A nanobody against Cx9C motif-containing protein 4

The starting design was a 120-residue nanobody, modelled against mitochondrial Cx9C motif-containing protein 4 from Trichosporonaceae. All structures and binding effects described here were computed, and none was measured.

Target sequence: MSTQACQAEACAIQACLDRNGYNEAKCQSAVRKLYECCADMYARADAAGKSAEEAKSPSCPFPAIVQRKLKQFEREGV

Starting nanobody: QVQLVESGGGLVQPGGSLRLSCAASGFLISLYGVSWVRQAPGEGFEWVSSIGSSGRTQDGDSAKGRFTTSRDDAKNTLYLQMSNLQPEDTGVYYCATLLFDRDDGYSISWGQGTQVTVSS

Predicted complex (target, then binder):
């Protein structure tokens, strides 16, 4: 079975929560890394002539959502 | 709408046992990792244990050897079997899951918690 895109980054969020007692504030950089991975996935698909639907991953929201979340992290200094 | 509802807490004496339940709705518990997390009064959250989509469990230091995490996929329910309870296990026990939504992205869904009190 192939590994789905950005699954490692999703797993890293869970690991961070486990080790930090579910203190979300301590894990925001791991969350940002998930969305950065998702943005890279979509960018690579676009460069290869693939649609966002063809690039989909269960760990990644739609491209518009990814961009919105990344802008939010940038505004908050994460 | 995602909802988690814990139950099964209560007052027990040291050395006693309890089984906690976490009934899930709005998502399939078999498709997501779900965790037990607890909080003693005036303290932060402490991870107790997790069960992944594969059914594999991981236990925090406080749970090893005493607590067993399981799930019943047909009932969409997570369980925590607690044994040899001690006063330091007193607290509110929550279940929580990470959700990845195409429209909303990453989020954590929490239950309301169930109180466990271990006192002689």
């Amino acid at each position: 079975m192939s590994t789905q895109a950005c699954q490692a980054e999703a797993c890293a969020i869970q690991a961070c929560l486990d080790r930090n007692g579910y203190n979300e504030a301590k894990c925001q950089s791991a969350v940002r890394k998930l969305y950065e991975c998702c943005a890279d996935m979509y960018a690579r698909a676009d460069a290869a002539g693939k649609s966002a639907e063809e690039a989909k991953s269960p760990s990644c929201p739609f491209p518009a959502i990814v961009q919105r979340k990344l802008k939010q992290f940038e505004r908050e200094g994460v | 709408q995602v909802q988690l509802v814990e139950s099964g807490g209560g007052l027990v004496q040291p050395g006693g046992s309890l089984r906690l339940s976490c009934a899930a709705s709005g998502f399939l518990i078999s498709l997501y990792g779900v965790s037990w997390v607890r909080q003693a009064p005036g303290e932060g959250f402490e991870w107790v244990s997790s069960i992944g989509s594969s059914g594999r469990t991981q236990d925090g230091d406080s749970a090893k050897g005493r607590f067993t995490t399981s799930r019943d996929d047909a009932k969409n329910t997570l369980y925590l079997q607690m044994s040899n309870l001690q006063p330091e296990d007193t607290g509110v026990y929550y279940c929580a899951t990470l959700l990845f939504d195409r429209d909303d992205g990453y989020s954590i869904s929490w239950g309301q918690g169930t109180q466990v009190t271990v006192s002689s």

Residues are numbered sequentially along each chain, not by an antibody scheme. The binder's CDR3 loop did most of the touching: L98 lay against target I13, Q14 and L17, F100 against target A10, L34 and S59, and R102 and D103 against target F62. Binder V37, A96 and W110 surrounded target Y22, while binder S35 and W47 hydrogen-bonded to target Q14 and D18, respectively. Each variant was made from the best design so far, called the template, and compared with it.

The swap D101M reduced predicted engagement of the target. This CDR3 aspartate had only grazed target P61, yet with methionine the binder could not be placed reliably. So light a contact did not explain the loss.

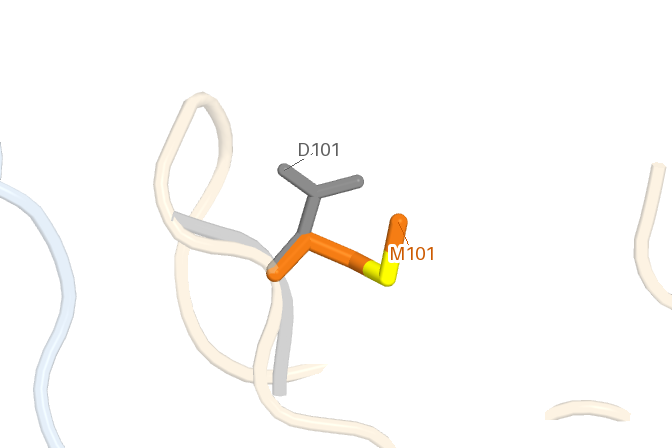
D101M, with the old side chain gray and the new one orange; target residues, blue in the close-ups, are too distant to appear here. Here and below, any dashes link polar atoms that lie close in one sampled model; only those that persist from model to model count as bonds in the text.

The L98H form was predicted to grip less tightly. Histidine kept target I13 and Q14 but lost L17, although binder Y106 gained contact with target Y35. A polar ring probably suited this largely greasy helix face less well than leucine.

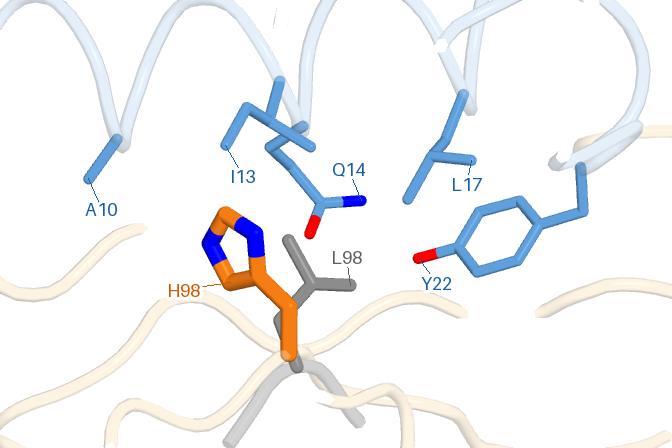
L98H beside target A10, I13, Q14, L17 and Y22.

The variant with S50T, L98T and D103V was expected to bind about as well as the template. In CDR2, T50 formed a hydrogen bond to target D18, which serine had merely brushed. The shorter T98 only skimmed target Q14 and L17, and V103 kept target F62. Gains and losses may have cancelled, and the template stayed.

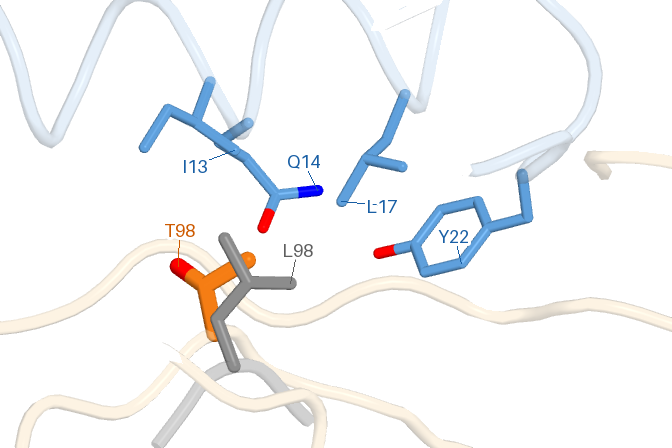
L98T beside target I13, Q14, L17 and Y22.

Together, D101I, D104E and G105Y sharply reduced predicted engagement, leaving no dependable model of the complex. All three CDR3 positions had been peripheral, near target Y35, P61, I65 and K69. Larger side chains may have disturbed the loop, but no single swap could be blamed.

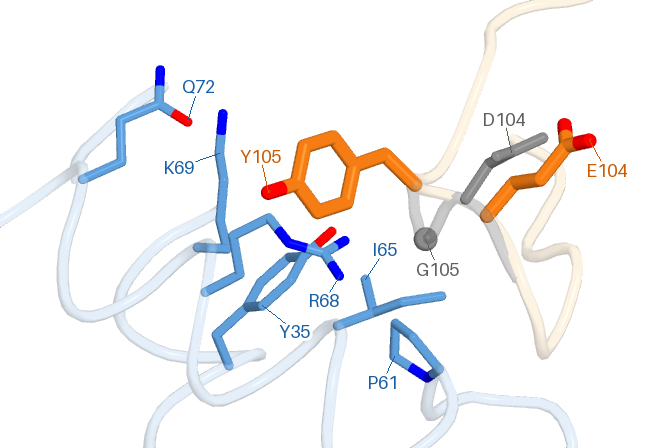
G105Y and D104E with target Y35, P61, I65, R68, K69 and Q72.

The form carrying L98K, G105E and I108V was predicted to hold far less tightly, and its placement was uncertain. Binder L98 and I108 had both covered target L17. Putting a charge at one and shortening the other plausibly spoiled that hydrophobic contact, though the glycine swap may also have mattered.

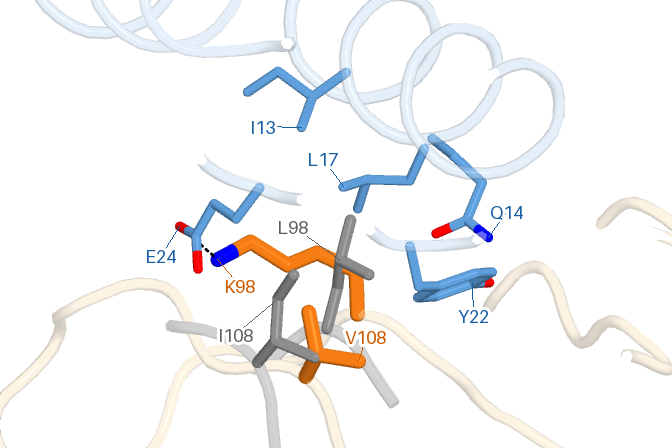
L98K and I108V with target I13, Q14, L17, Y22 and E24.

The variant pairing R102Q with G105V was expected to bind more weakly, with no trustworthy bound arrangement. R102 had rested against target K56 and F62 and made a backbone-to-backbone hydrogen bond with F62. Glutamine could in principle keep that bond, so the cause might have been lost side-chain contact or a branched residue replacing flexible glycine.

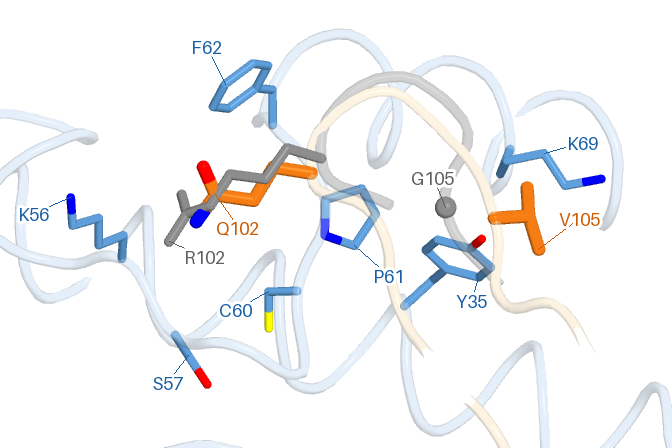
R102Q and G105V with target Y35, K56, S57, C60, P61, F62 and K69.

Combining S35L and L98P lowered predicted engagement greatly, and the binder found no convincing position. Leucine could not supply the side-chain hydrogen bonds of CDR1 serine, which had bonded to target Q14 and Y22. Proline may also have distorted the base of CDR3.

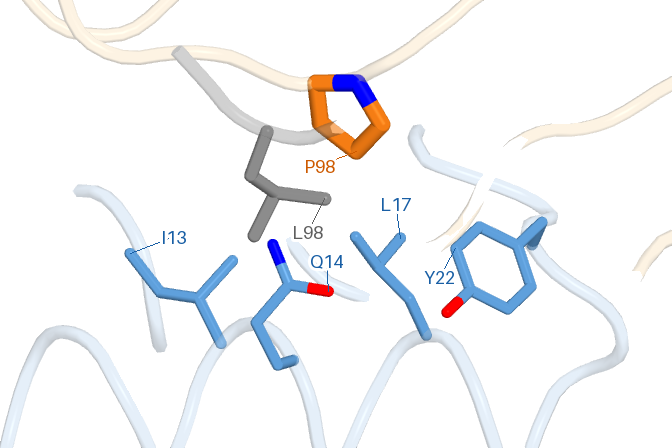
L98P beside target I13, Q14, L17 and Y22.

The form with G33Y and D103N was predicted to grip more tightly, and became the template. In CDR1, glycine had made no lasting contact, whereas Y33 lay against target Q14 and shared a backbone hydrogen bond with it. N103 kept target F62 while shedding a charge. Binder S35 and S50 gained bonds to target D18, and A96 a backbone bond to target Q14, though S35 left target Y22. The richer polar network was a likely explanation, but neither swap was tested alone.

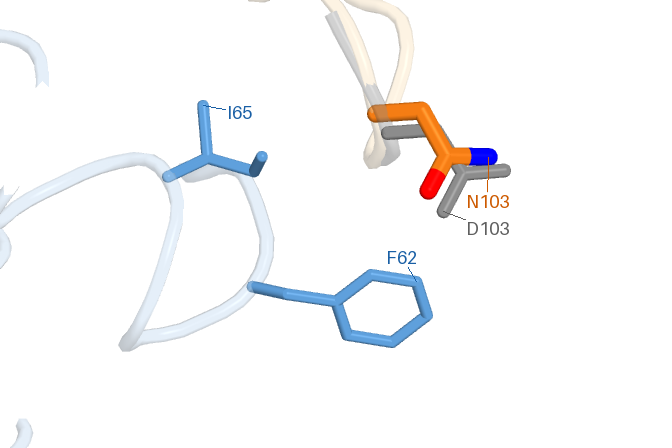
D103N beside target F62 and I65.

The Y33H, S35R and F100H variant was expected to bind far more weakly, and could not be positioned with confidence. It altered two partners of target Q14 and put a polar ring where phenylalanine had met target A10 and L34. Arginine might seem a match for target D18, but may have been too long for the space serine occupied.

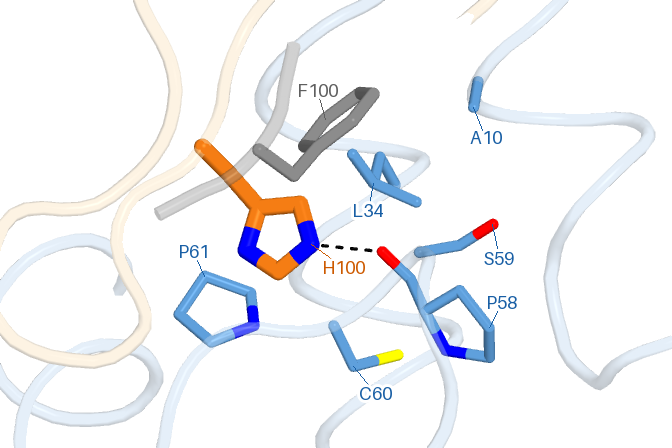
F100H with target A10, L34, P58, S59, C60 and P61.

With S35F, N103T and Y106D, predicted engagement fell steeply and no reliable complex emerged. Phenylalanine could not replace serine's bonds to target Q14 and D18, and aspartate brought a charge where tyrosine had touched hydrophobic target V31. The effect of changing N103, beside target F62, could not be separated out.

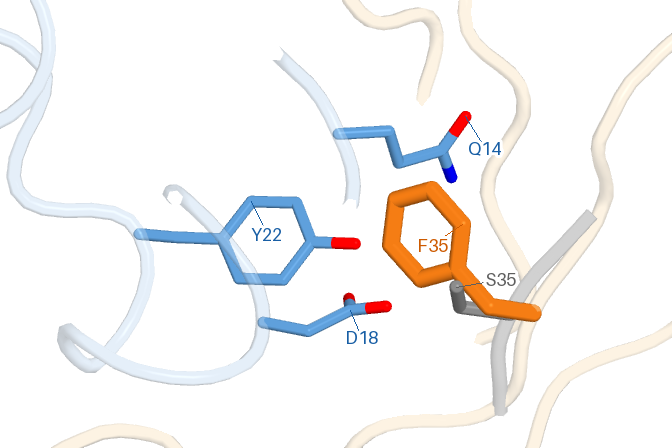
S35F, laid onto the template's pose, with target Q14, D18 and Y22.

The A96G, L98T and G105Y form was predicted to hold much less tightly, and its binding mode was unresolved. It trimmed side chains facing target Y22 and the I13 to L17 stretch, and added bulk near target Y35 and P61. L98T had been tolerated in other company, so suspicion fell more on the other swaps or the combination.

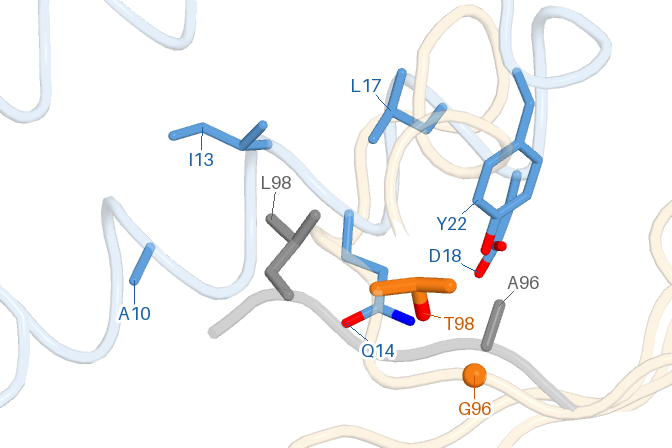
L98T and A96G, laid onto the template's pose, with target A10, I13, Q14, L17, D18 and Y22.

The F100I variant was expected to bind more tightly, and was carried forward. Isoleucine gave up target A10 and L34 and settled along the target loop at S59, C60 and P61, suggesting that a compact, branched hydrophobe fitted there better than a flat ring. Binder Y33 traded its backbone bond with target Q14 for a hydrogen bond to target D18, and binder I108 lost contact with target E24.

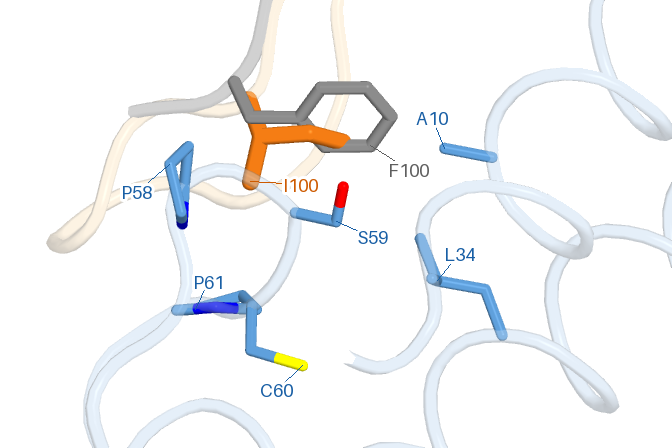
F100I with target A10, L34, P58, S59, C60 and P61.

Adding Q58T, D101S and Y106P improved predicted engagement and gave the next template. Tyrosine had reached target E24, V31 and Y35. Proline lost its hydrogen bonds but nestled against target I13, L34 and Y35, and may have stiffened CDR3. Binder T58 made no sustained contact and S101 still only grazed target P61. Elsewhere, binder L31 gained a backbone bond to target Q7, Y33 reached target C11, and L98 reached target A10. Proline showed the clearest local change, but the credit belonged to the set.

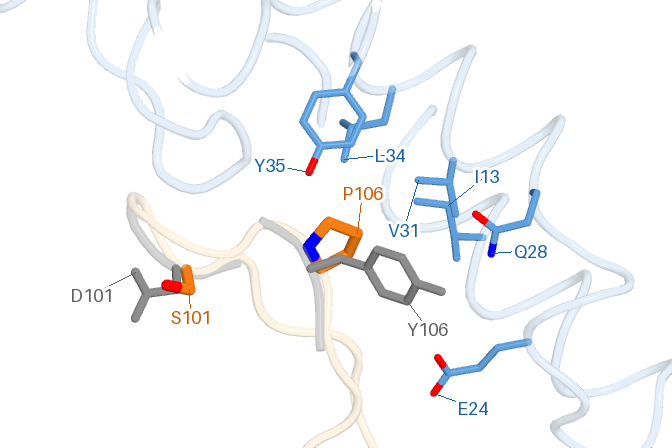
Y106P and D101S with target I13, E24, Q28, V31, L34 and Y35.

The form with L31V, Y33G and D104I was predicted to grip less tightly. Both CDR1 positions disengaged, giving up target Q7, C11, Q14 and D18, while I104 stayed marginal. Binder A96 and L98 also lost backbone bonds to target Q14. New contacts from binder S35 to target Y22 and from I100 to target A10 apparently did not compensate.

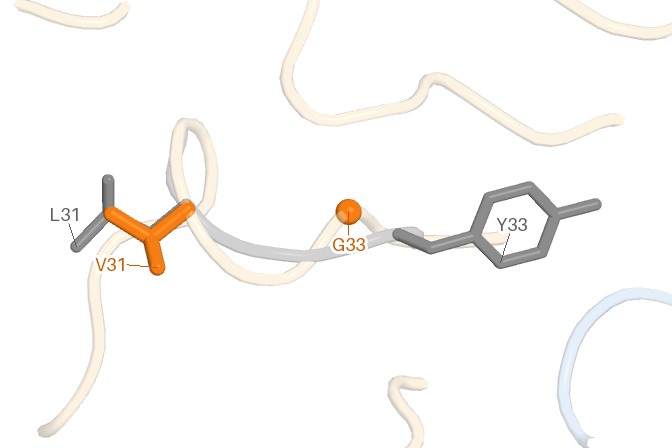
Y33G and L31V, with the old binder laid onto the new pose and no target residue near enough to draw.

The S35N variant was expected to bind less well. Asparagine kept the hydrogen bond to target Q14 but lost the one to D18. Binder Y33 let go of target C11 and D18, and binder L31 of target Q7, so even a modestly larger polar residue seemed to unsettle CDR1.

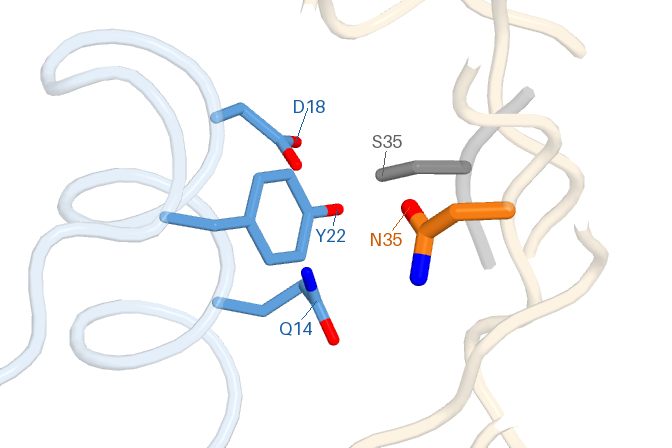
S35N beside target Q14, D18 and Y22.

Pairing S35Q with R102L cut predicted engagement severely. Locally both looked reasonable: Q35 bonded to target Q14, D18 and Y22, while L102 kept the backbone bond to target F62, touched P61 and removed a positive charge near target K56. However, binder Y33 and W47 lost their bonds to target D18, and binder L31 its bond to target Q7. Those losses may have outweighed the local gains.

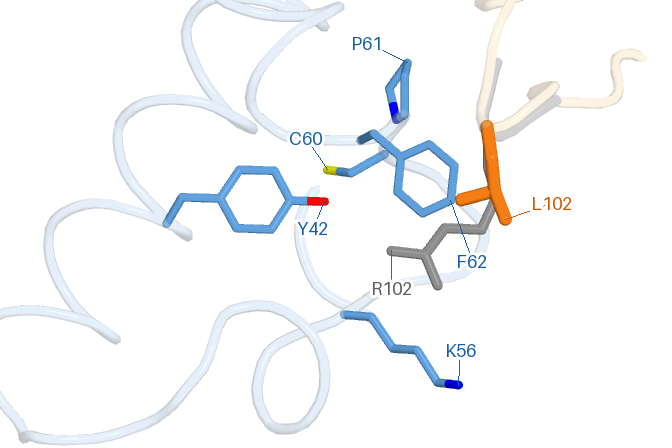
R102L with target Y42, K56, C60, P61 and F62.

The I108Y form was predicted to grip far less tightly. At this late CDR3 position, tyrosine kept isoleucine's contacts with target Q14, L17 and Y22 and added a hydrogen bond to Q14. Yet binder L31 lost target Q7, and Y33 lost target C11 and D18 while regaining a backbone bond to Q14. The larger ring may have shifted the binder enough to loosen CDR1.

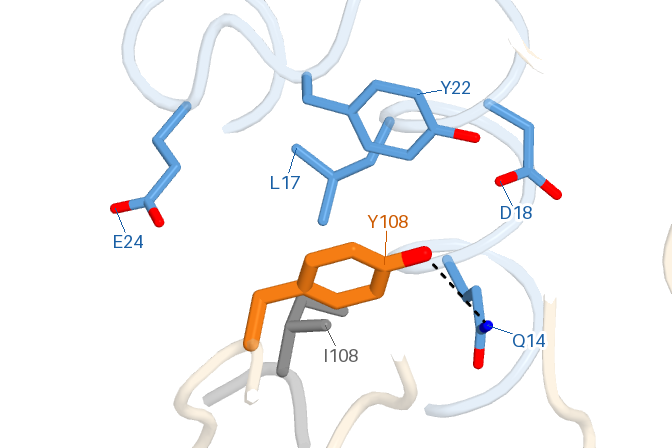
I108Y with target Q14, L17, D18, Y22 and E24.

The best design overall carried G33Y, Q58T, F100I, D101S, D103N and Y106P. It was predicted to bind far better than the start, with a confidently modelled interface.

Final nanobody: QVQLVESGGGLVQPGGSLRLSCAASGFLISLYYVSWVRQAPGEGFEWVSSIGSSGRTTDGDSAKGRFTTSRDDAKNTLYLQMSNLQPEDTGVYYCATLLISRNDGPSISWGQGTQVTVSS

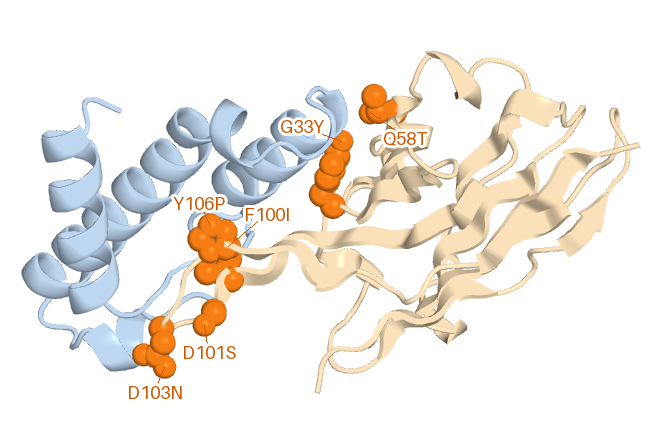
The final complex, with the target pale blue, the binder pale orange and side chains that differ from the start as orange spheres.

For this target, the predictions favored a polar network around Q14 and D18, supplied by binder tyrosine at 33, small serines at 35 and 50, W47 and A96. Beside it they favored moderately sized hydrophobic residues: binder L98 and I108 on the helix bearing target I13 and L17, I100 along target S59 to P61, and P106 against target I13, L34 and Y35. Binder V37, F45 and W110 covered target Y22, while R102 and N103 held target F62.

The predictions argued against enlarging binder S35, placing histidine at 98 or putting tyrosine at 108. Variants replacing G105 or R102 also fared worse, though always with other swaps present. An extra hydrogen bond was a poor guide when it came at the expense of CDR1's contacts with target Q7, C11 and D18.